# Reshaping a nanobody against a COX assembly mitochondrial protein

The target was the COX assembly mitochondrial protein of Triparma laevis, or possibly one domain of it: MSSAADRKDTGRDGRLNYSNQAEHALRKELSEIAKTACKENSVALGDCARKEGILVVFKCRKEKDALNSCLNVFTNEKAFEEYKQKRALELSQK

The starting binder was a nanobody (VHH) of 120 residues: EVQLVESGGGLVQPGGSLRLSCTTSTSIFHIITMGWYRQAPGKQRELVASITLSGSIIYADSMKGRFTISRDNARNTVFLEMNNLTTEDTAVYYCNALAISPGSGLQDYWGQGTQVTVSS

Modelled complex:
Amino acid sequence: MSSAADRKDTGRDGRLNYSNQAEHALRKELSEIAKTACKENSVALGDCARKEGILVVFKCRKEKDALNSCLNVFTNEKAFEEYKQKRALELSQK
Amino acid sequence: EVQLVESGGGLVQPGGSLRLSCTTSTSIFHIITMGWYRQAPGKQRELVASITLSGSIIYADSMKGRFTISRDNARNTVFLEMNNLTTEDTAVYYCNALAISPGSGLQDYWGQGTQVTVSS
Repeated sequence: MSSAADRKDTGRDGRLNYSNQAEHALRKELSEIAKTACKENSVALGDCARKEGILVVFKCRKEKDALNSCLNVFTNEKAFEEYKQKRALELSQK
Repeated sequence: EVQLVESGGGLVQPGGSLRLSCTTSTSIFHIITMGWYRQAPGKQRELVASITLSGSIIYADSMKGRFTISRDNARNTVFLEMNNLTTEDTAVYYCNALAISPGSGLQDYWGQGTQVTVSS
């Protein structure tokens, strides 16, 4: 089927799927970078959780918020788009 | 203020080796990737190698097998070990970092470059 709608939207021949696979891989890579960068916040939350046990939801809110704020610096949509552009440029120069 | 400082360039004979290093002179909050680019006279700047904070590496195909990139995340330092050098490797080598800057989001930072000259 060669209608404009079919050609435009489905991307059904592997190009859309490849692009989605590439974006998932880059999001995973950026997530791993974020985890590495925010390790101190993650350790702080873990220490608090071990100390407070089942009260973690009430007693460790500051640590949870600090971790989430750190992770979001890397994984928000603006950051992802900028990261995607950089990595696309690097890969195109292979 | 964020600055990248390269070192380790110089003159070397064909077949020789050099190790470049690049260190930030101040703390950069969130470095995402670090890497090396080079520019030979009359040519465009080209990627040599890039490494992410989590350790993923890209090499330009022409450098594969001869060059090794690594990084020390604790010191925000990236290294390039260059082996079996030829005259075609003569260029200015630039350190690059993609980092999150306060108020600006992700930005590229560049060093001033270090000259590598391969000559008999």

Residues are numbered sequentially along each chain, not by an antibody scheme. The site was almost entirely helical. On one side, target Ile33, Ala37, Val73, Phe74 and Tyr83 offered a largely hydrophobic surface. On the other, target Glu82, Lys86, Arg87, Glu90 and Lys94 presented alternating charges. The nanobody met them with its three binding loops (CDR1, CDR2 and CDR3) and part of its framework.

Nothing was measured in an assay; every structure and every effect on binding was predicted by a model. Each round began from the working design, the best one found up to that point.

## Round 1: Gly105 to Ala

Predicted affinity after changing Gly105 to Ala stayed about level with the starting design. This CDR3 glycine had only grazed target Glu82, and alanine only grazed target Lys78, so the added methyl group apparently had little to work with. Glycine stayed.

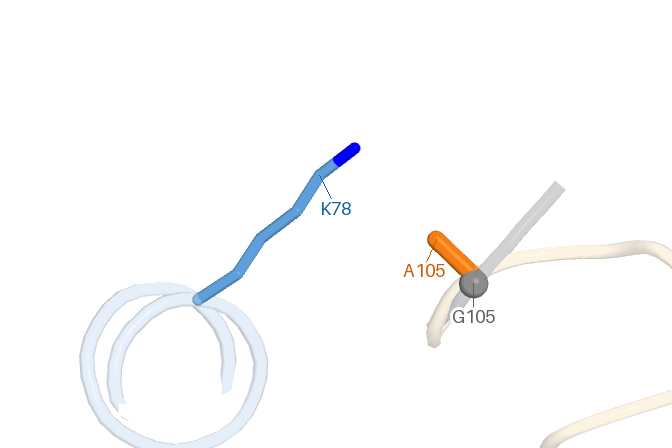
Binder Gly105 to Ala near target Lys78, with the old residue in gray, the new one in orange and the target in blue. Dashes in these pictures mark polar contacts in a single prediction; the text goes by what most predictions agree on, which may be fewer bonds.

## Round 2: Ile32 to Val, Leu106 to Glu, Asp108 to Tyr

The model suggested that Ile32 to Val, Leu106 to Glu and Asp108 to Tyr together left affinity lower than before. The variant could not be placed reliably and was dropped. Tyrosine could not keep the salt bridge from binder Asp108 to target Lys86, and the new glutamate may have repelled target Glu82, but neither change was tested alone.

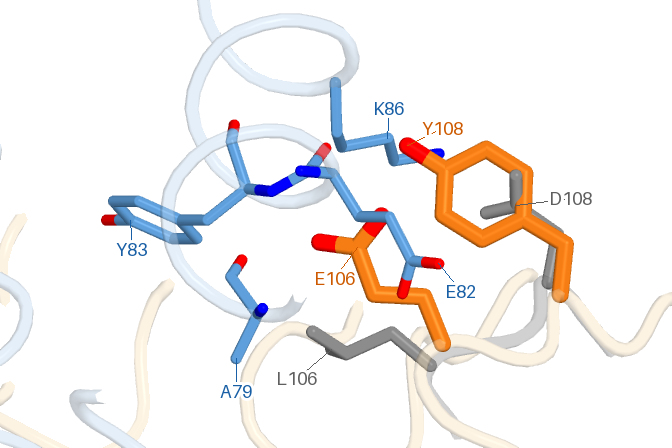
Binder Leu106 to Glu and Asp108 to Tyr, overlaid on the earlier pose beside target Glu82 and Lys86.

## Round 3: Asn96 to Gly

With Asn96 changed to Gly, predicted binding was impaired. The asparagine, in CDR3, had hydrogen-bonded to target Lys86. Glycine has no side chain to accept that bond and also loosens the backbone, either of which could explain the result. No dependable pose emerged, and asparagine was retained.

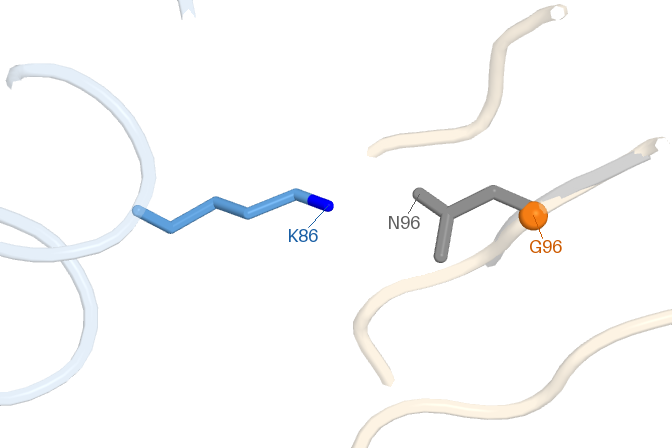
Binder Asn96 to Gly, superimposed on the earlier pose with target Lys86.

## Round 4: Leu53 to Phe, Ile58 to Leu, Asp108 to Pro

Following Leu53 to Phe, Ile58 to Leu and Asp108 to Pro, computed affinity decreased. In CDR2, Leu53 had rested on target Ile33, Thr36 and Ala37, and Ile58 on target Arg87, Leu91 and Lys94. The set reshaped both side chains and removed the charge facing target Lys86. Its pose was uncertain, the effects could not be separated, and it was discarded.

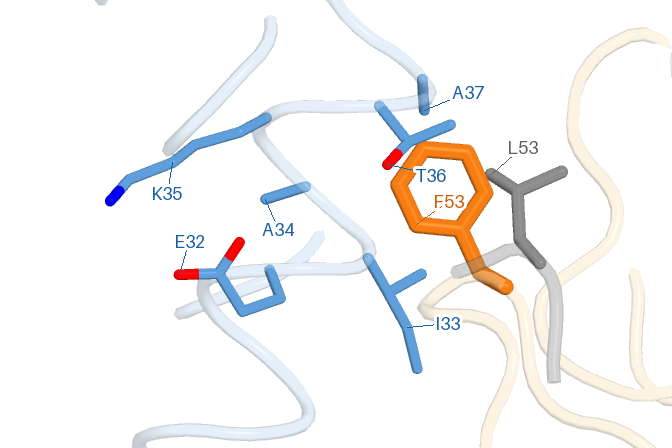
Binder Leu53 to Phe, laid over the earlier pose near target Ile33, Thr36 and Ala37.

## Round 5: Tyr59 to Pro

According to the model, Tyr59 to Pro lowered affinity. This CDR2 tyrosine had merely brushed target Lys94, so lost contact explained little. Proline lacks a backbone amide hydrogen and restricts the chain, and it may have distorted the nanobody locally. The variant had no reliable placement and was set aside.

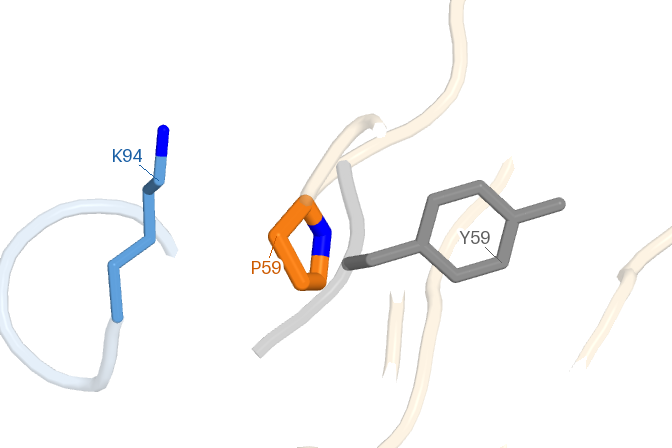
Binder Tyr59 to Pro, overlaid on the earlier pose beside target Lys94.

## Round 6: Leu98 to Phe

Predicted binding with Leu98 changed to Phe was greatly improved. Leucine at this CDR3 position had packed against target Lys86; phenylalanine kept that contact and also reached target Tyr83. A lysine is mostly hydrocarbon below its charged tip, and a broad ring probably covered both that stem and the nearby tyrosine. This variant became the working design.

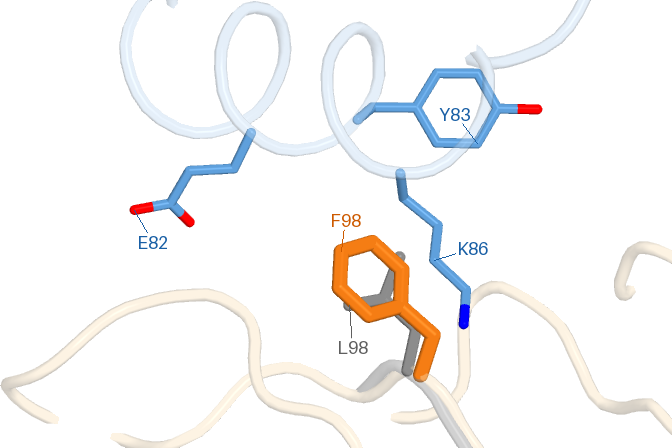
Binder Leu98 to Phe among target Glu82, Tyr83 and Lys86.

## Round 7: Ile32 to Trp, Ser54 to Tyr, Leu106 to Tyr

After Ile32 to Trp, Ser54 to Tyr and Leu106 to Tyr, modelled affinity fell far below that of the working design. Binder Ile32 had sat among target Ile33, Phe74 and Tyr83, binder Ser54 against target Glu32 and Ile33, and binder Leu106 against target Glu82. Large rings may have crowded these occupied spots, though no trustworthy pose showed where. None was kept.

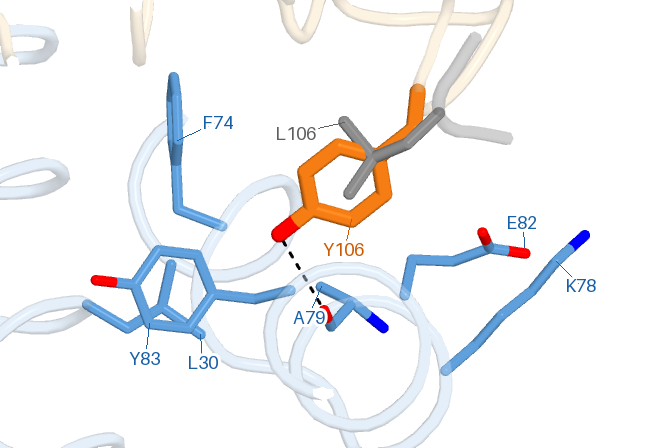
Binder Leu106 to Tyr near target Ala79, Glu82 and Tyr83.

## Round 8: Phe98 to Met

The model indicated that Phe98 to Met left affinity much lower than before. Methionine still lay against target Lys86 but lost target Tyr83, and a new contact from binder Leu106 to that tyrosine did not compensate. Like leucine, methionine is hydrophobic without a ring, which suggested that the flat aromatic shape mattered. Phenylalanine stayed.

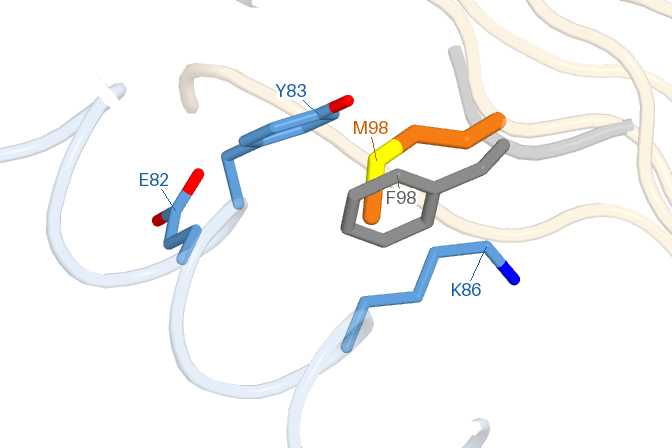
Binder Phe98 to Met with target Glu82, Tyr83 and Lys86.

## Round 9: Phe29 to Arg, Phe98 to Glu, Ile100 to Val

Under Phe29 to Arg, Phe98 to Glu and Ile100 to Val, predicted binding was severely impaired. Binder Phe29 had made no stable contact, while binder Ile100 had leaned on target Val73 and Phe74. Trading the ring at binder position 98 for a charge was a plausible cause, but the changes came together and the pose was unresolved. All were dropped.

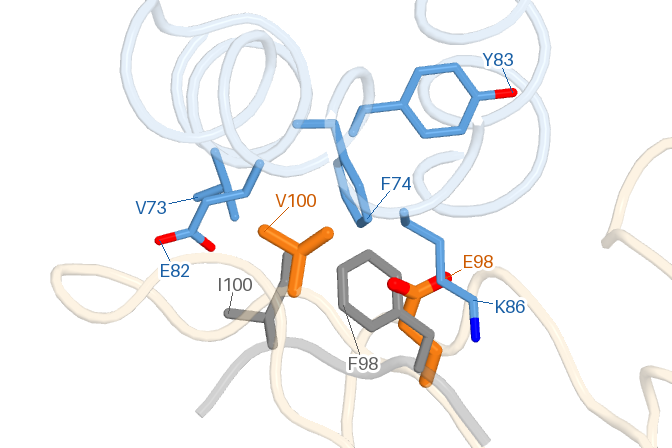
Binder Phe98 to Glu and Ile100 to Val near target Val73, Phe74, Tyr83 and Lys86.

## Round 10: Leu106 to Ala

Computed affinity increased following Leu106 to Ala. Alanine kept both the packing and the backbone hydrogen bond to target Glu82, so neither required a long side chain. Nearby, binder Ile100 traded target Phe74 for Ala79 and binder Pro102 gained target Val73, while framework Leu47 lost its backbone bond to target Gln93. The smaller residue may have let CDR3 settle differently. Ala106 joined the working design.

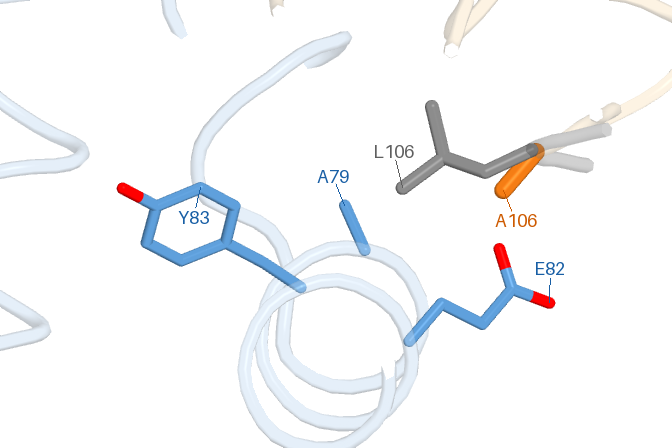
Binder Leu106 to Ala beside target Ala79, Glu82 and Tyr83.

## Round 11: Ile57 to Leu, Phe98 to Gly, Ser101 to Arg

In the model, Ile57 to Leu, Phe98 to Gly and Ser101 to Arg left affinity far lower. Binder positions 57 and 101 had little or no contact before or after. Phe98, however, had covered target Glu82, Tyr83 and Lys86, whereas glycine scarcely reached the lysine, making this the likeliest cause, though not an isolated one. Binder Leu47 regained its bond to target Gln93, but the set was rejected.

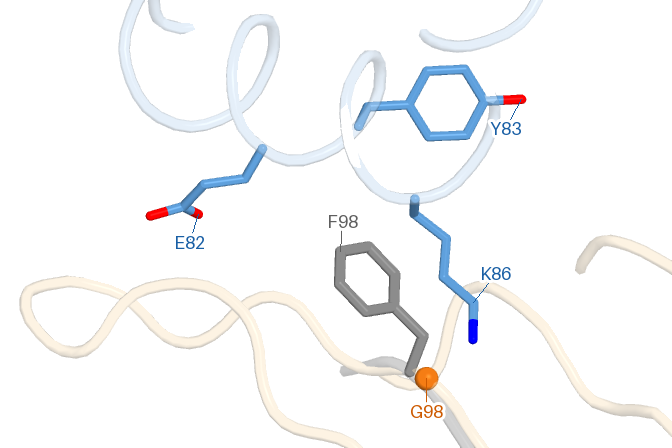
Binder Phe98 to Gly facing target Glu82, Tyr83 and Lys86.

## Round 12: Ile100 to Glu

Binding was predicted to suffer greatly from Ile100 to Glu. The isoleucine had packed against target Ala79, and in earlier designs against target Val73 and Phe74. A carboxylate in such nonpolar surroundings would probably shed water without finding a partner. The model could not settle on a pose, and isoleucine remained.

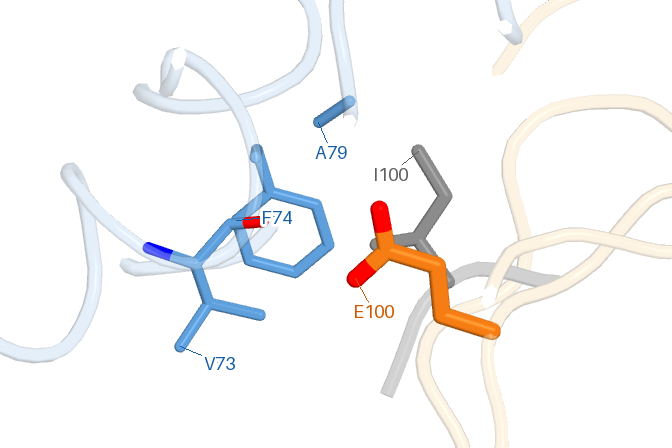
Binder Ile100 to Glu, superimposed on the earlier pose with target Val73, Phe74 and Ala79.

## Round 13: Phe29 to His, Ser50 to Arg, Asp108 to Glu

Expected affinity dropped steeply after Phe29 to His, Ser50 to Arg and Asp108 to Glu. Binder Phe29 had only skimmed target Ala37, but binder Ser50 had hydrogen-bonded to target Glu90, and binder Asp108 had paired with target Lys86. Arginine and glutamate carried charges suited to those partners, so their extra length may have been the problem. Without a reliable pose this remained a guess, and the set was discarded.

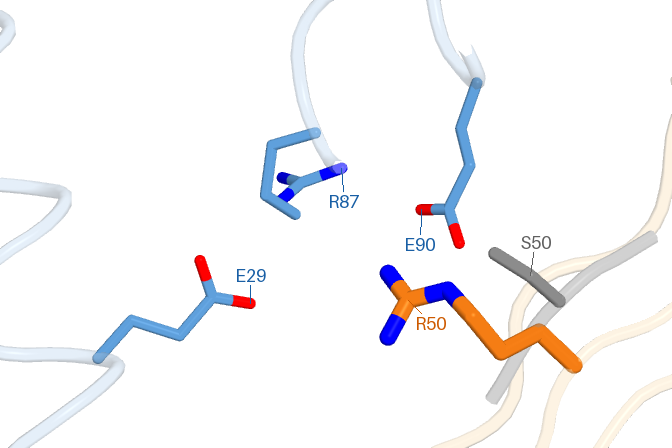
Binder Ser50 to Arg near target Glu29, Arg87 and Glu90.

## Round 14: His30 to Trp

The model suggested that His30 to Trp left affinity about where it was. Either ring at this CDR1 position rested on target Phe74, so tryptophan gained no new partner. Binder Phe98 lost its packing with target Tyr83 at no evident cost, a caution against reading too much into one contact. Histidine stayed.

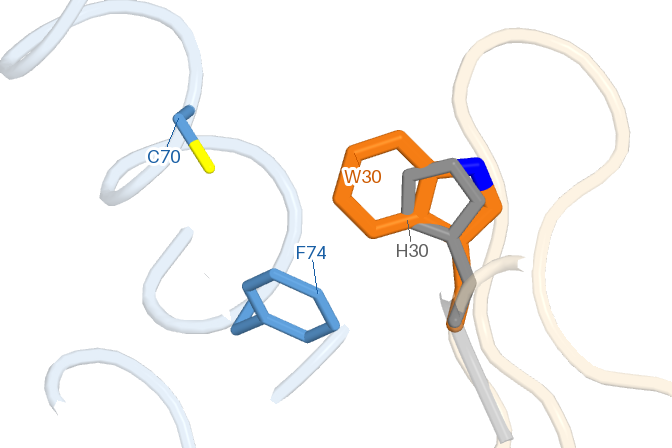
Binder His30 to Trp beside target Cys70 and Phe74.

## Round 15: Phe29 to Tyr, Ile32 to Val, Thr33 to Ile

With Phe29 to Tyr, Ile32 to Val and Thr33 to Ile, all in CDR1, predicted binding was improved. The new tyrosine made no lasting contact, and valine preserved the packing against target Ile33, Phe74 and Tyr83. Where threonine had only grazed target Tyr83 and Glu90, the new isoleucine packed against that tyrosine. Added hydrophobic contact was a reasonable explanation, although no variant isolated it. All three changes were carried forward.

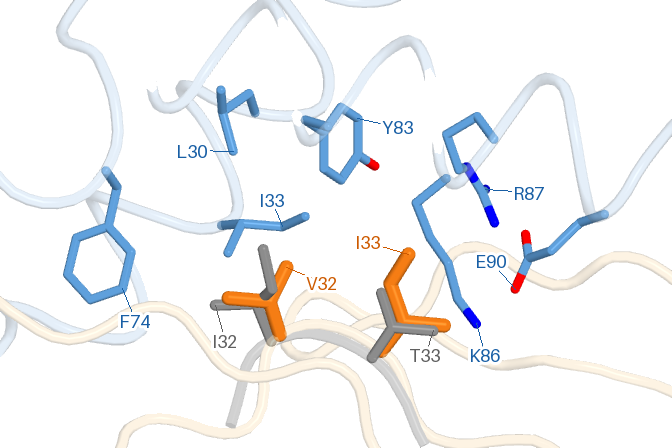
Binder Ile32 to Val and Thr33 to Ile near target Ile33, Phe74, Tyr83 and Glu90.

## Round 16: Ser50 to Tyr

Modelled affinity decreased sharply following Ser50 to Tyr. By now this CDR2 serine hydrogen-bonded to both target Arg87 and Glu90. Tyrosine lay against both but bonded only to the arginine. Binder Tyr37 gained a bond to target Glu90, yet binder Ile58 lost target Arg87 and binder Ala60 lost target Lys94, as though the ring had wedged the surfaces apart. Serine was retained.

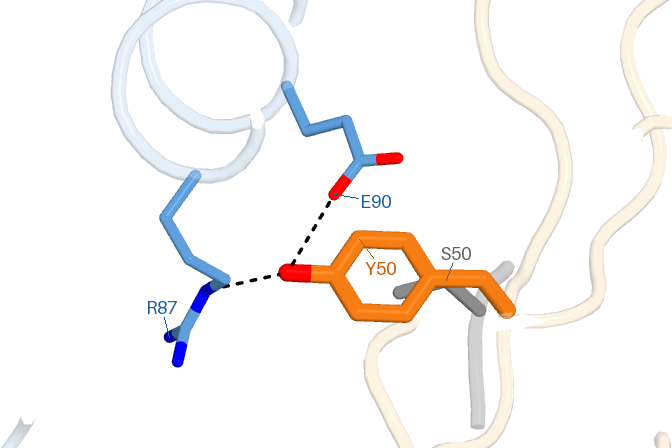
Binder Ser50 to Tyr with target Arg87 and Glu90.

## Round 17: Leu53 to Tyr

Leu53 to Tyr left affinity much lower in the model. Leucine had spanned target Ile33, Thr36 and Ala37, neighbours on one face of a helix, while tyrosine held only the first. A branched aliphatic side chain seemed to fit this patch better than a long, polar-tipped ring. Leucine stayed.

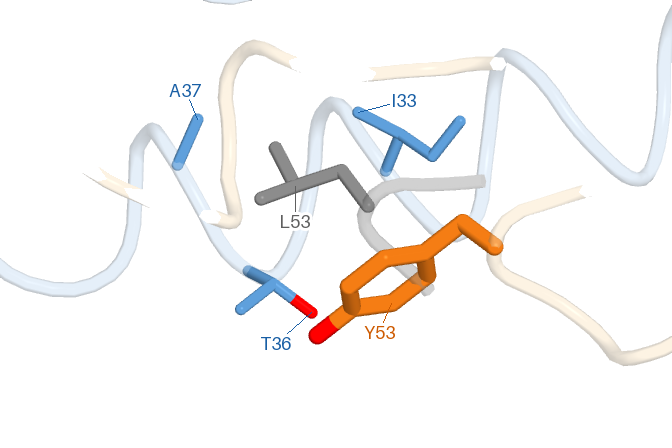
Binder Leu53 to Tyr beside target Ile33, Thr36 and Ala37.

## Round 18: Ser56 to Tyr

Predicted binding under Ser56 to Tyr was essentially preserved. Both residues made only glancing contact with target Glu29 and Arg87. This CDR2 position appeared to lie at the rim, with room for a ring but little for it to grip. The change was not adopted.

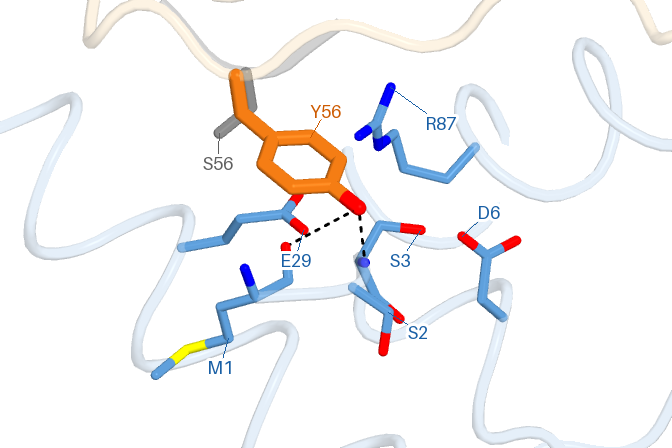
Binder Ser56 to Tyr near target Glu29, Arg87 and residues of the target's amino terminus.

## Round 19: Thr52 to Tyr, Pro102 to Leu, Asp108 to Trp

Computed affinity fell greatly after Thr52 to Tyr, Pro102 to Leu and Asp108 to Trp. The threonine had packed against target Ile33, the proline against target Val73, and the aspartate had formed the salt bridge to target Lys86. Added bulk and the lost charge could both have contributed, but the variant could not be positioned with confidence. The working design stood.

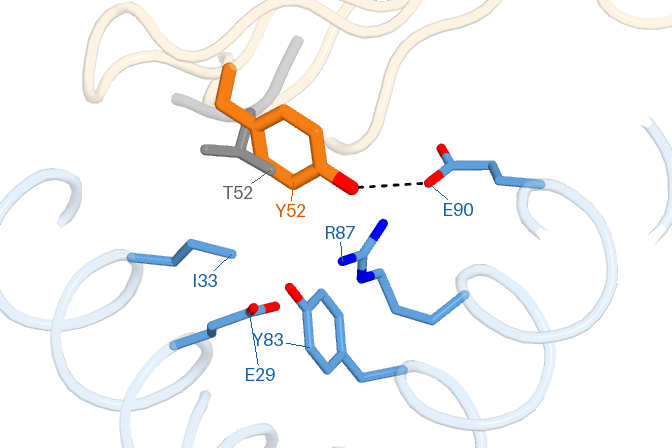
Binder Thr52 to Tyr among target Glu29, Ile33, Tyr83 and Arg87.

## The resulting design

The best design overall combined the changes from rounds 6, 10 and 15: EVQLVESGGGLVQPGGSLRLSCTTSTSIYHIVIMGWYRQAPGKQRELVASITLSGSIIYADSMKGRFTISRDNARNTVFLEMNNLTTEDTAVYYCNAFAISPGSGAQDYWGQGTQVTVSS

With Phe29 to Tyr, Ile32 to Val, Thr33 to Ile, Leu98 to Phe and Leu106 to Ala, it was predicted to bind far better than the start, and its interface was modelled with confidence.

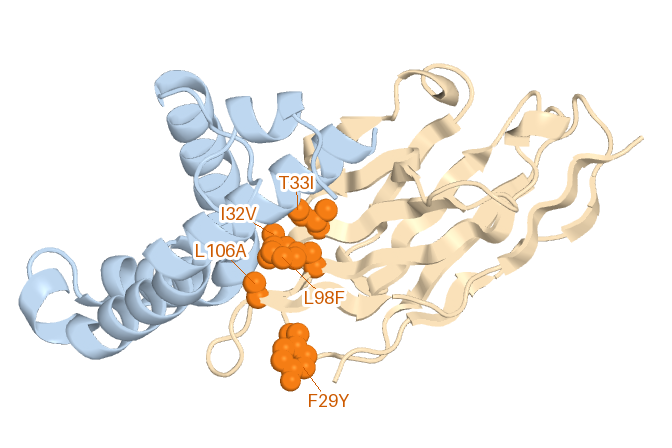
The whole final complex, with the target in pale blue, the binder in pale orange and side chains that differ from the start as orange spheres.

## What this target wants from a binder

The predictions most clearly favored an aromatic ring at binder position 98, lying across target Tyr83 and Lys86, where phenylalanine far outperformed leucine and methionine. Around it they favored moderate aliphatic side chains: binder Val32 and Ile33 against target Tyr83, binder Leu53 on target Ile33, Thr36 and Ala37, and binder Ile100 on target Val73, Phe74 and Ala79.

On the charged side, they favored short partners. Binder Ser50 bonded to target Arg87 and Glu90, binder Asn96 and Asp108 held target Lys86, and binder Ala106 bonded to target Glu82 through the backbone. The case for Asp108 was less direct, since it was only changed alongside other residues. Framework Leu47, Ala60 and Asp61 completed the interface along target Glu90, Gln93 and Lys94 but were never varied.

Within the binder, the predictions argued against bulk at 50, tyrosine at 53, proline at 59, glycine at 96, loss of the ring at 98 and a negative charge at 100. Larger side chains at 30, 56 and 105 were tolerated but brought no clear predicted gain.